Designing a minibinder against a Providencia SMI1/KNR4 family protein

A phenylalanine on a surface loop is the most distinctive residue of this site on an SMI1/KNR4 family protein from Providencia. The starting binder, a 72-residue protein with three helices, rests its first two helices against that ring. All structures and changes in binding described here are computed, and none has been checked by experiment.

The target sequence is: MSIQWEKGRGKMNPSQLDEFEVEYHISFPTDYKKLVIANNGGYPTKTRFNIENGREAIFESLINWDVDRKANIYFWMQNLKLDKVIPFGKDPFGNLICFDFRTSTEPSIKFWDHETGELYSISHNWGCFISSLRE

The starting binder is: MSERARRLLRAGERVVREVEEVTDDRELIRELIRAYAEVFEIILYDDEEDSEHALRLIVFLGRIAREVRRRR

Modelled complex:
Amino acid sequence: MSIQWEKGRGKMNPSQLDEFEVEYHISFPTDYKKLVIANNGGYPTKTRFNIENGREAIFESLINWDVDRKANIYFWMQNLKLDKVIPFGKDPFGNLICFDFRTSTEPSIKFWDHETGELYSISHNWGCFISSLRE
Amino acid sequence: MSERARRLLRAGERVVREVEEVTDDRELIRELIRAYAEVFEIILYDDEEDSEHALRLIVFLGRIAREVRRRR
């Protein structure tokens, strides 16, 4: 069964994405933009993936774009403090799933570990990441 | 985030993994994961004491659920 999304809470304006791309000099994957506009803060029905060290991790939900919510993308940009690494997802334990734009305009997918502050490789791009998710 | 909160988040991850070892009830596991995510959001913005209390309750409930299922 293909991945599906349960709607999250909060509202967003699609212009937030364009403004963010201009401010941070990046271009999000088109499919991510469509997804988050339709399912801001949404929950995937397939949540499990592996990171480069063989550890199984959890994609609990999309990072929320609502300016009025507490743990939104703007909060994380202020607190993550990594240049050209943009969180798009989170687990339930304080870790983030991120686009990594540091070496390419098409971002790879990285796992940020809140305990160590280190980034671990997950996938070469958005499509590969989504395809790798399992229940 | 305080060192105490970090320890509790680590303990919570361990509880989730332990529950997964004793049950295939996907809905239970998914509800547990969502509960932990809500508590983490509280930790980011609310009083540290309330956040730690909420996280302890979730960890404790997860361990109780695991013990009950293991005995059956």
């Amino acid at each position: 069964m293909s991945i599906q999304w349960e709607k999250g809470r909060g509202k967003m304006n699609p212009s937030q994405l364009d403004e963010f791309e201009v401010e941070y000099h990046i271009s999000f994957p088109t499919d991510y933009k469509k997804l988050v506009i339709a399912n801001n803060g949404g929950y995937p029905t397939k949540t499990r993936f592996n990171i480069e060290n063989g550890r199984e991790a959890i994609f609990e939900s999309l990072i929320n774009w609502d300016v009025d919510r507490k743990a939104n993308i703007y909060f994380w940009m202020q607190n993550l403090k990594l240049d050209k690494v943009i969180p798009f997802g989170k687990d339930p334990f304080g870790n983030l799933i991120c686009f990594d734009f540091r070496t390419s305009t098409e971002p790879s997918i990285k796992f940020w570990d809140h305990e160590t502050g280190e980034l671990y490789s997950i996938s070469h791009n958005w499509g590969c990441f989504i395809s790798s998710l399992r229940e | 985030m305080s060192e105490r909160a970090r320890r509790l988040l680590r303990a919570g991850e361990r509880v989730v993994r332990e529950v997964e070892e004793v049950t295939d009830d996907r809905e239970l596991i998914r509800e547990l994961i969502r509960a932990y995510a809500e508590v983490f959001e509280i930790i980011l913005y609310d009083d540290e004491e309330d956040s730690e209390h909420a996280l302890r309750l979730i960890v404790f409930l997860g361990r109780i659920a695991r013990e009950v299922r293991r005995r059956r």

The phenylalanine is target F93, next to P92 and G94. Binder helix 1 passes over it and reaches target H114 and E115. Helix 2 runs from target E6 and I58, across the same loop, to target K70, A71, F75 and W76. Each round mutates the best design so far and is compared with it.

Round 1 tries L9V/I33D, which is expected to be a weaker binder. L9 in helix 1 lay against target F93 and H114, and I33 in helix 2 against target I58, E60 and P92. The variant has no reliable docked structure. A carboxylate on a largely nonpolar patch beside a glutamate is a plausible cause, though shortening L9 may also count.

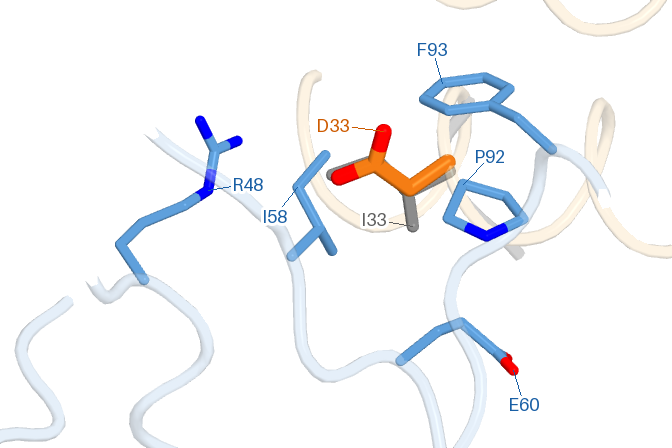
I33D, overlaid on the earlier design's pose, near target R48, I58, E60, P92 and F93, with the old side chain gray, the new one orange and target residues blue. Dashes in these pictures mark polar contacts in a single prediction; the text counts only contacts that most of the models share.

Round 2 makes I33Y alone, and it is predicted to boost binding. The tyrosine keeps target I58 and P92 but leaves E60, and its flat ring probably covers that nonpolar surface better. Elsewhere, binder R17 settles on target F93 and binder E41 pairs with target K90, while binder E20 loses its salt bridge to target R48. Y33 is carried forward.

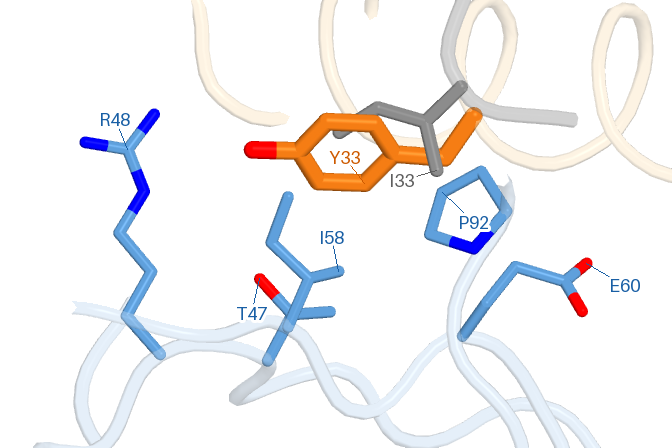
I33Y with target T47, R48, I58, E60 and P92.

In round 3, R30H/D46Y is predicted to be deleterious. R30 in helix 2 spanned target T45 and T47, whereas the shorter histidine reaches only T47. Loop residue D46 grazed target K70, and the tyrosine finds no lasting partner. Lost reach or lost charge could be responsible.

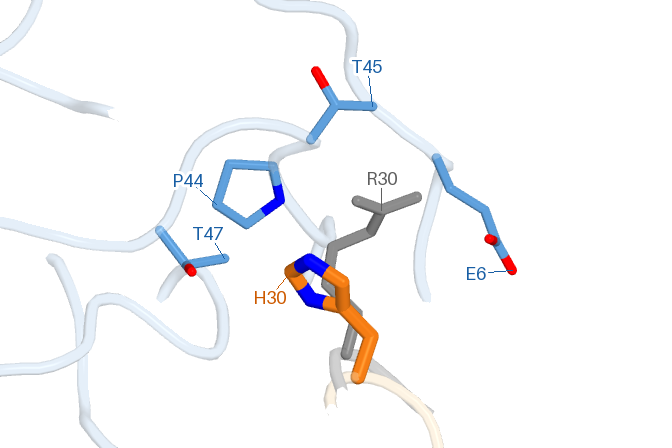
R30H with target E6, P44, T45 and T47.

Round 4 brings R17V/R26E, expected to reduce affinity sharply. R17 in helix 1 lay on target F93, and R26 in helix 2 touched target E135, close to the like charge of target R48. The variant cannot be placed with confidence. Valine may be too short for the ring, and glutamate may trade one repulsion for another.

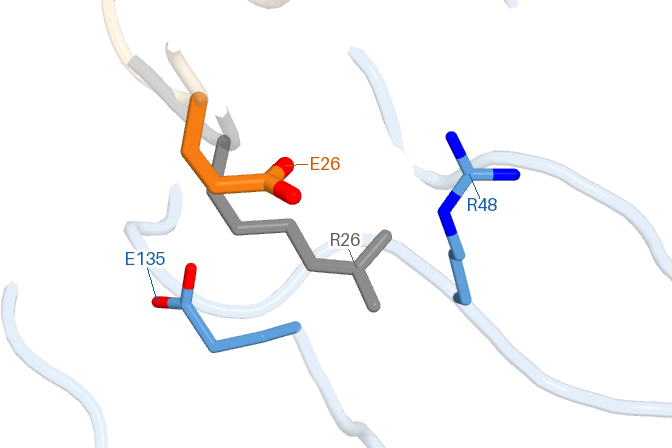
R26E with target R48 and E135.

The round 5 variant, I29D/Y45A, is predicted to bind worse. Position 29 in helix 2 has no stable contact in either form. Y45, at the end of that helix, covered target A71 and F75, while alanine only brushes target K70. That loss of packing is the more visible explanation, but the pair is not separated.

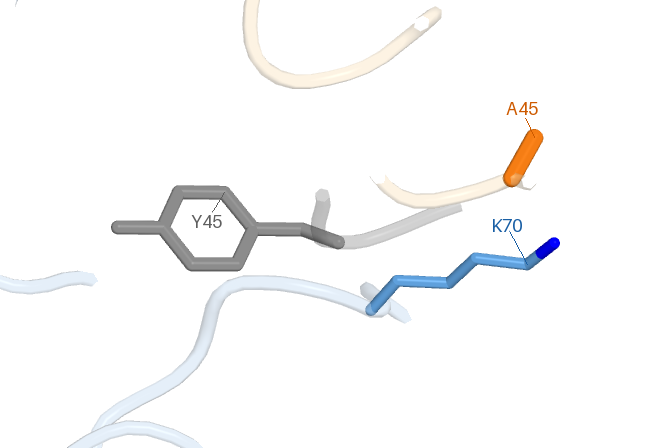
Y45A near target K70, with the old binder overlaid on the new pose.

For round 6, E13Y/R30L is predicted to diminish binding greatly. Position 13 in helix 1 stays on target F93, but binder R17 leaves the ring, perhaps displaced by the tyrosine. Leucine at 30, like histidine earlier, keeps target T47 and loses target T45. These modest shifts do not fully explain so large a predicted drop.

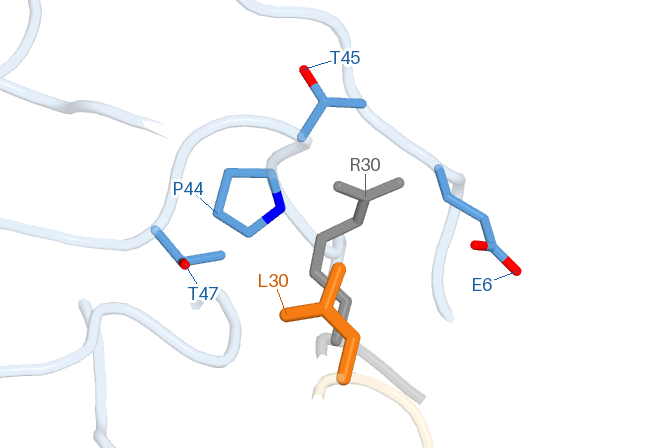
R30L with target E6, P44, T45 and T47.

Round 7 tests R17K/E41D, which is expected to be a weaker binder even though both charges are preserved. The lysine fails to hold target F93 as arginine did. In helix 2, aspartate retains the glutamate's contact with target A71 and its salt bridge to target K90. Binder R30 also slips off target T47, so the cause is uncertain.

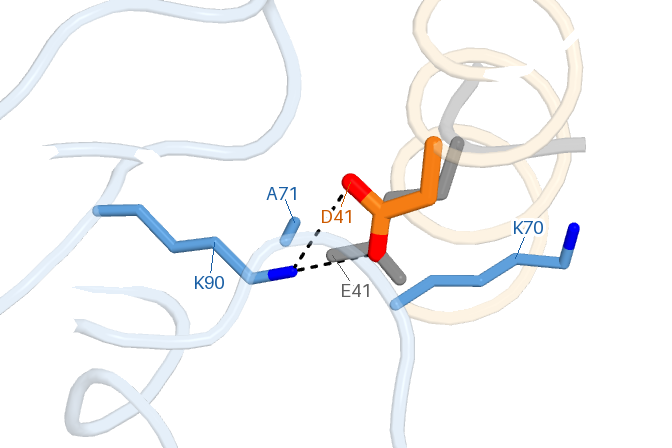
E41D with target K70, A71 and K90.

With R26L/I29V in round 8, the design is predicted to bind worse. Leucine still touches target E135 and removes the positive charge near target R48, which V29 now skims. The contacts do not account for the result, a reminder that relieving an apparent repulsion need not help.

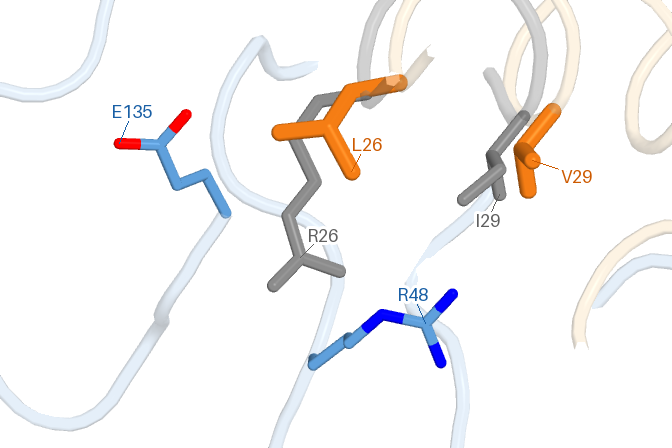
R26L/I29V with target R48 and E135.

Round 9 combines Y33L/E41D and is predicted to be strongly deleterious. Leucine touches target I58 and P92, as tyrosine did, and aspartate keeps target K90 but loses A71. Binder R17 leaves target F93 and the E20 salt bridge to target R48 returns, partly undoing round 2. This suggests that the ring at 33 helps set how the whole binder sits.

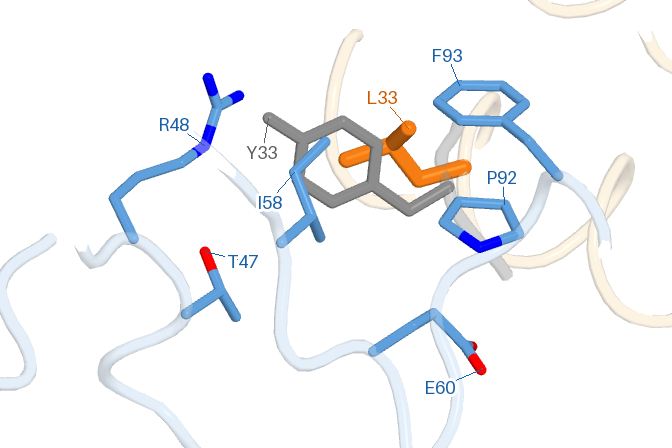
Y33L with target T47, R48, I58, E60, P92 and F93.

In round 10, R30E/Y33R is expected to reduce affinity severely. No dependable pose emerges to replace the contacts of R30 with target T45 and T47, or of Y33 with target I58 and P92. Putting a charge on that nonpolar patch probably hurts, as may an acid near target E6.

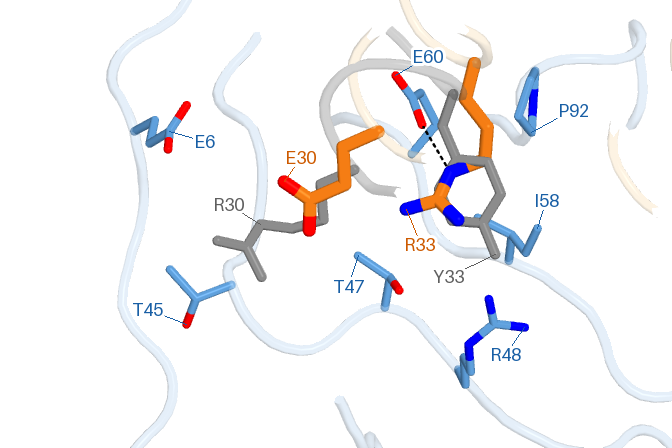
R30E/Y33R with target E6, T45, T47, R48, I58, E60 and P92.

Round 11 introduces R10H/E27K, predicted to be neutral. In helix 1, a salt bridge to target E115 becomes a hydrogen bond. In helix 2, an acid near target E6 becomes a lysine with no steady partner. The changes may be minor or may cancel, and neither is kept.

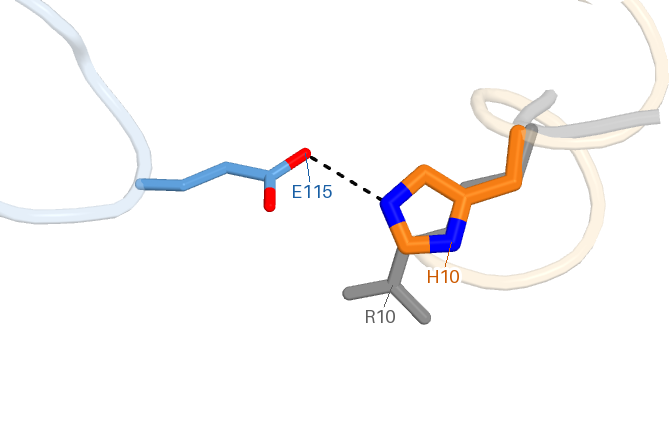
R10H with target E115.

Round 12 pairs F40Y/Y45T, and this is expected to enhance affinity. Both lie in helix 2. Y40 stays on target F93 and G94 but gives up H114. Threonine at 45 keeps target A71 and F75 and adds K70, so a compact branched side chain seems to fit this corner. Neither mutation can be credited alone, and both join Y33.

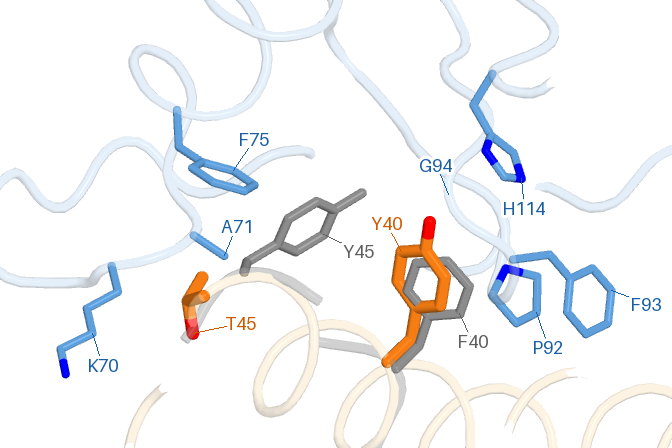
F40Y/Y45T with target K70, A71, F75, P92, F93, G94 and H114.

The round 13 variant, Y33L/A37W, is predicted to bind far worse. A37 in helix 2 sat against target E60 and P92, next to Y33 on I58 and P92, and the variant has no trustworthy pose. Tryptophan probably overfills alanine's space, but Y33L also featured in round 9 and could suffice.

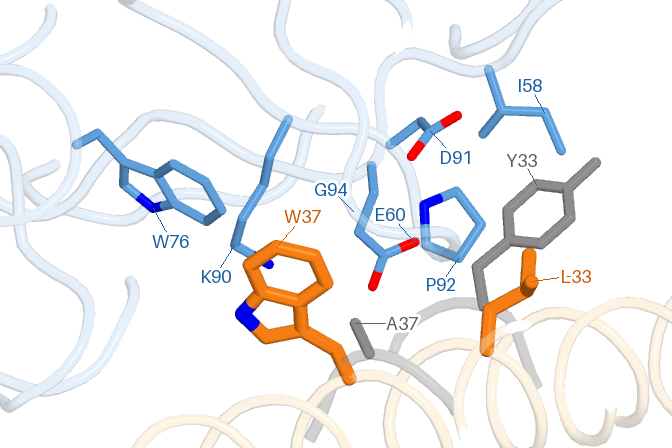
Y33L/A37W with target I58, E60, W76, K90, D91, P92 and G94.

Round 14 makes E13K/L44V, which is expected to be a stronger binder. Lysine keeps the contact with target F93 and adds a salt bridge to target E115, plausibly using its carbon chain for one and its charge for the other. Valine, late in helix 2, holds target F75 but releases W76. The salt bridge is the likelier benefit, though it is not isolated, and both mutations are retained.

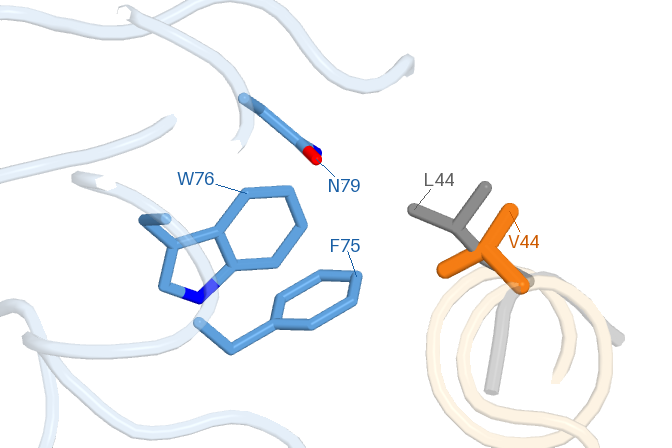
L44V with target F75, W76 and N79.

In round 15, R71Q is predicted to leave binding about the same. This helix 3 position has no lasting target contact with either residue, and the mutation is not adopted.

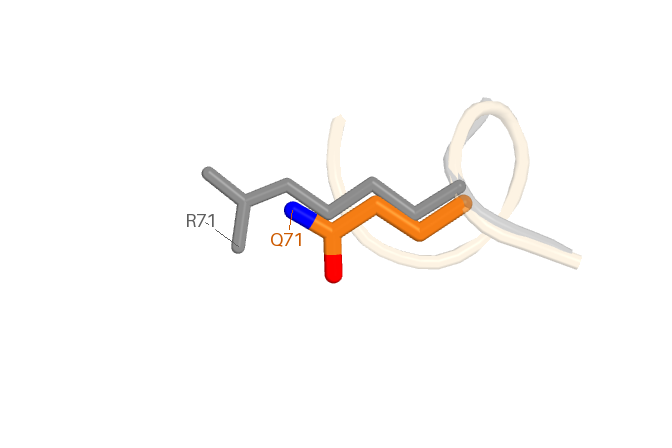
R71Q, with no target residue near enough to draw.

Round 16 tries T45D alone, predicted to diminish binding markedly. Aspartate keeps target K70 but loses A71 and F75, and binder Y40 comes off target F93. A new salt bridge between binder E41 and target R69 evidently does not compensate. Despite the nearby lysine, position 45 appears to need nonpolar packing more than charge.

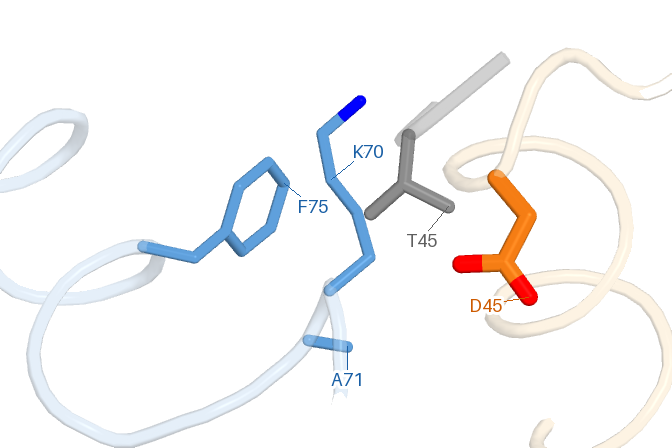
T45D with target K70, A71 and F75.

Round 17 changes only E41Y, and it is expected to be a much weaker binder. Glutamate touched target A71 and W76 while pairing with target K90. Tyrosine rests on target K70 and A71, forfeiting both W76 and the salt bridge. The missing charge is the likely cause, possibly together with the added bulk.

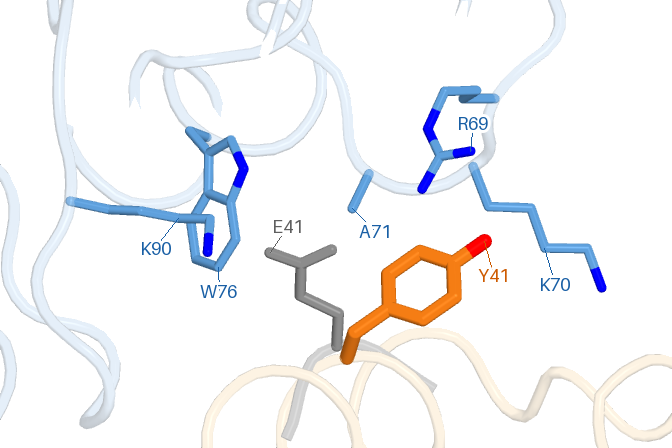
E41Y with target R69, K70, A71, W76 and K90.

For round 18, E41D/L55K is predicted to be neutral. Aspartate preserves the contacts with target A71, W76 and K90, and position 55 in helix 3 stays clear of the target. Either acid seems to serve in this background, which hints that the partner mutations mattered in rounds 7 and 9. The best design so far stands.

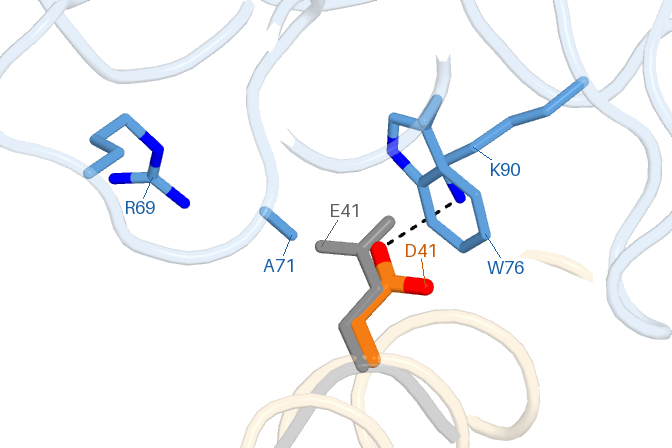
E41D with target R69, A71, W76 and K90.

Round 19 swaps two basic residues with K13R/R17K, and no real change in affinity is expected. Both still lie on target F93, and R13 maintains the salt bridge to target E115. Lysine at 17 holds the ring here, unlike in round 7, so its fit seems to depend on context. The swap is not kept.

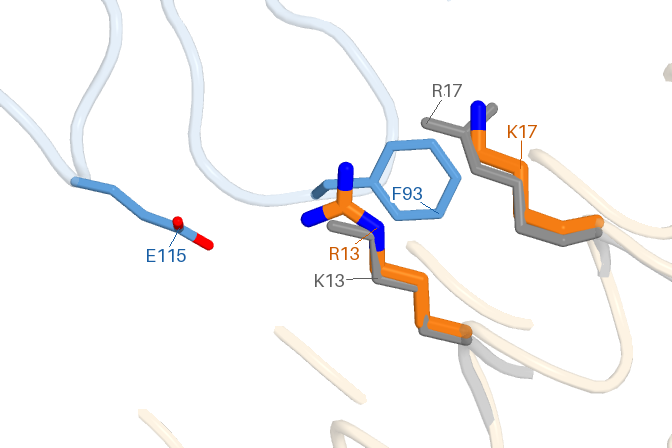
K13R/R17K with target F93 and E115.

The best design overall comes from round 14 and carries E13K/I33Y/F40Y/L44V/Y45T. It has a confidently modelled interface and is predicted to bind far better than the start.

Its sequence is: MSERARRLLRAGKRVVREVEEVTDDRELIRELYRAYAEVYEIIVTDDEEDSEHALRLIVFLGRIAREVRRRR

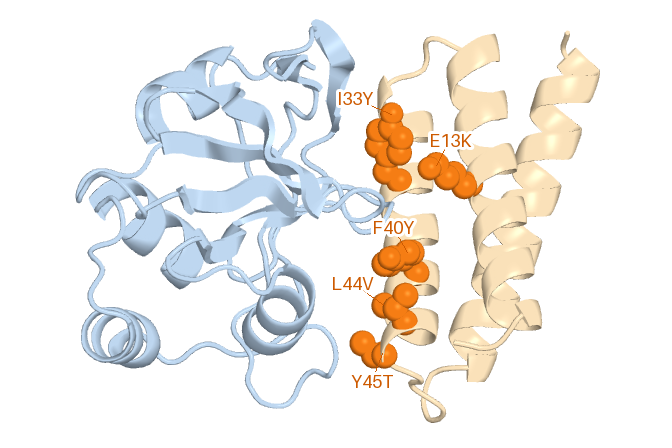
The complete final complex, with the target pale blue, the binder pale orange and side chains that differ from the start as orange spheres.

The predictions favor a binder that surrounds target P92 and F93, here with K13, V16, R17, Y36 and Y40. They favor tyrosine at binder position 33 over target I58 and P92, a long basic residue at 13 that reaches target E115, and an acid at 41 facing target K90. At the end of helix 2, valine at 44 and threonine at 45 suit target F75, although each arrived with a second mutation.

The clearest things to avoid, by prediction, are aspartate at binder position 45 and tyrosine at 41, each tested alone. Paired mutations also argue, less firmly, against charge or leucine at 33, bulk at 37, valine at 17, and replacing the binder's arginines at 26 and 30.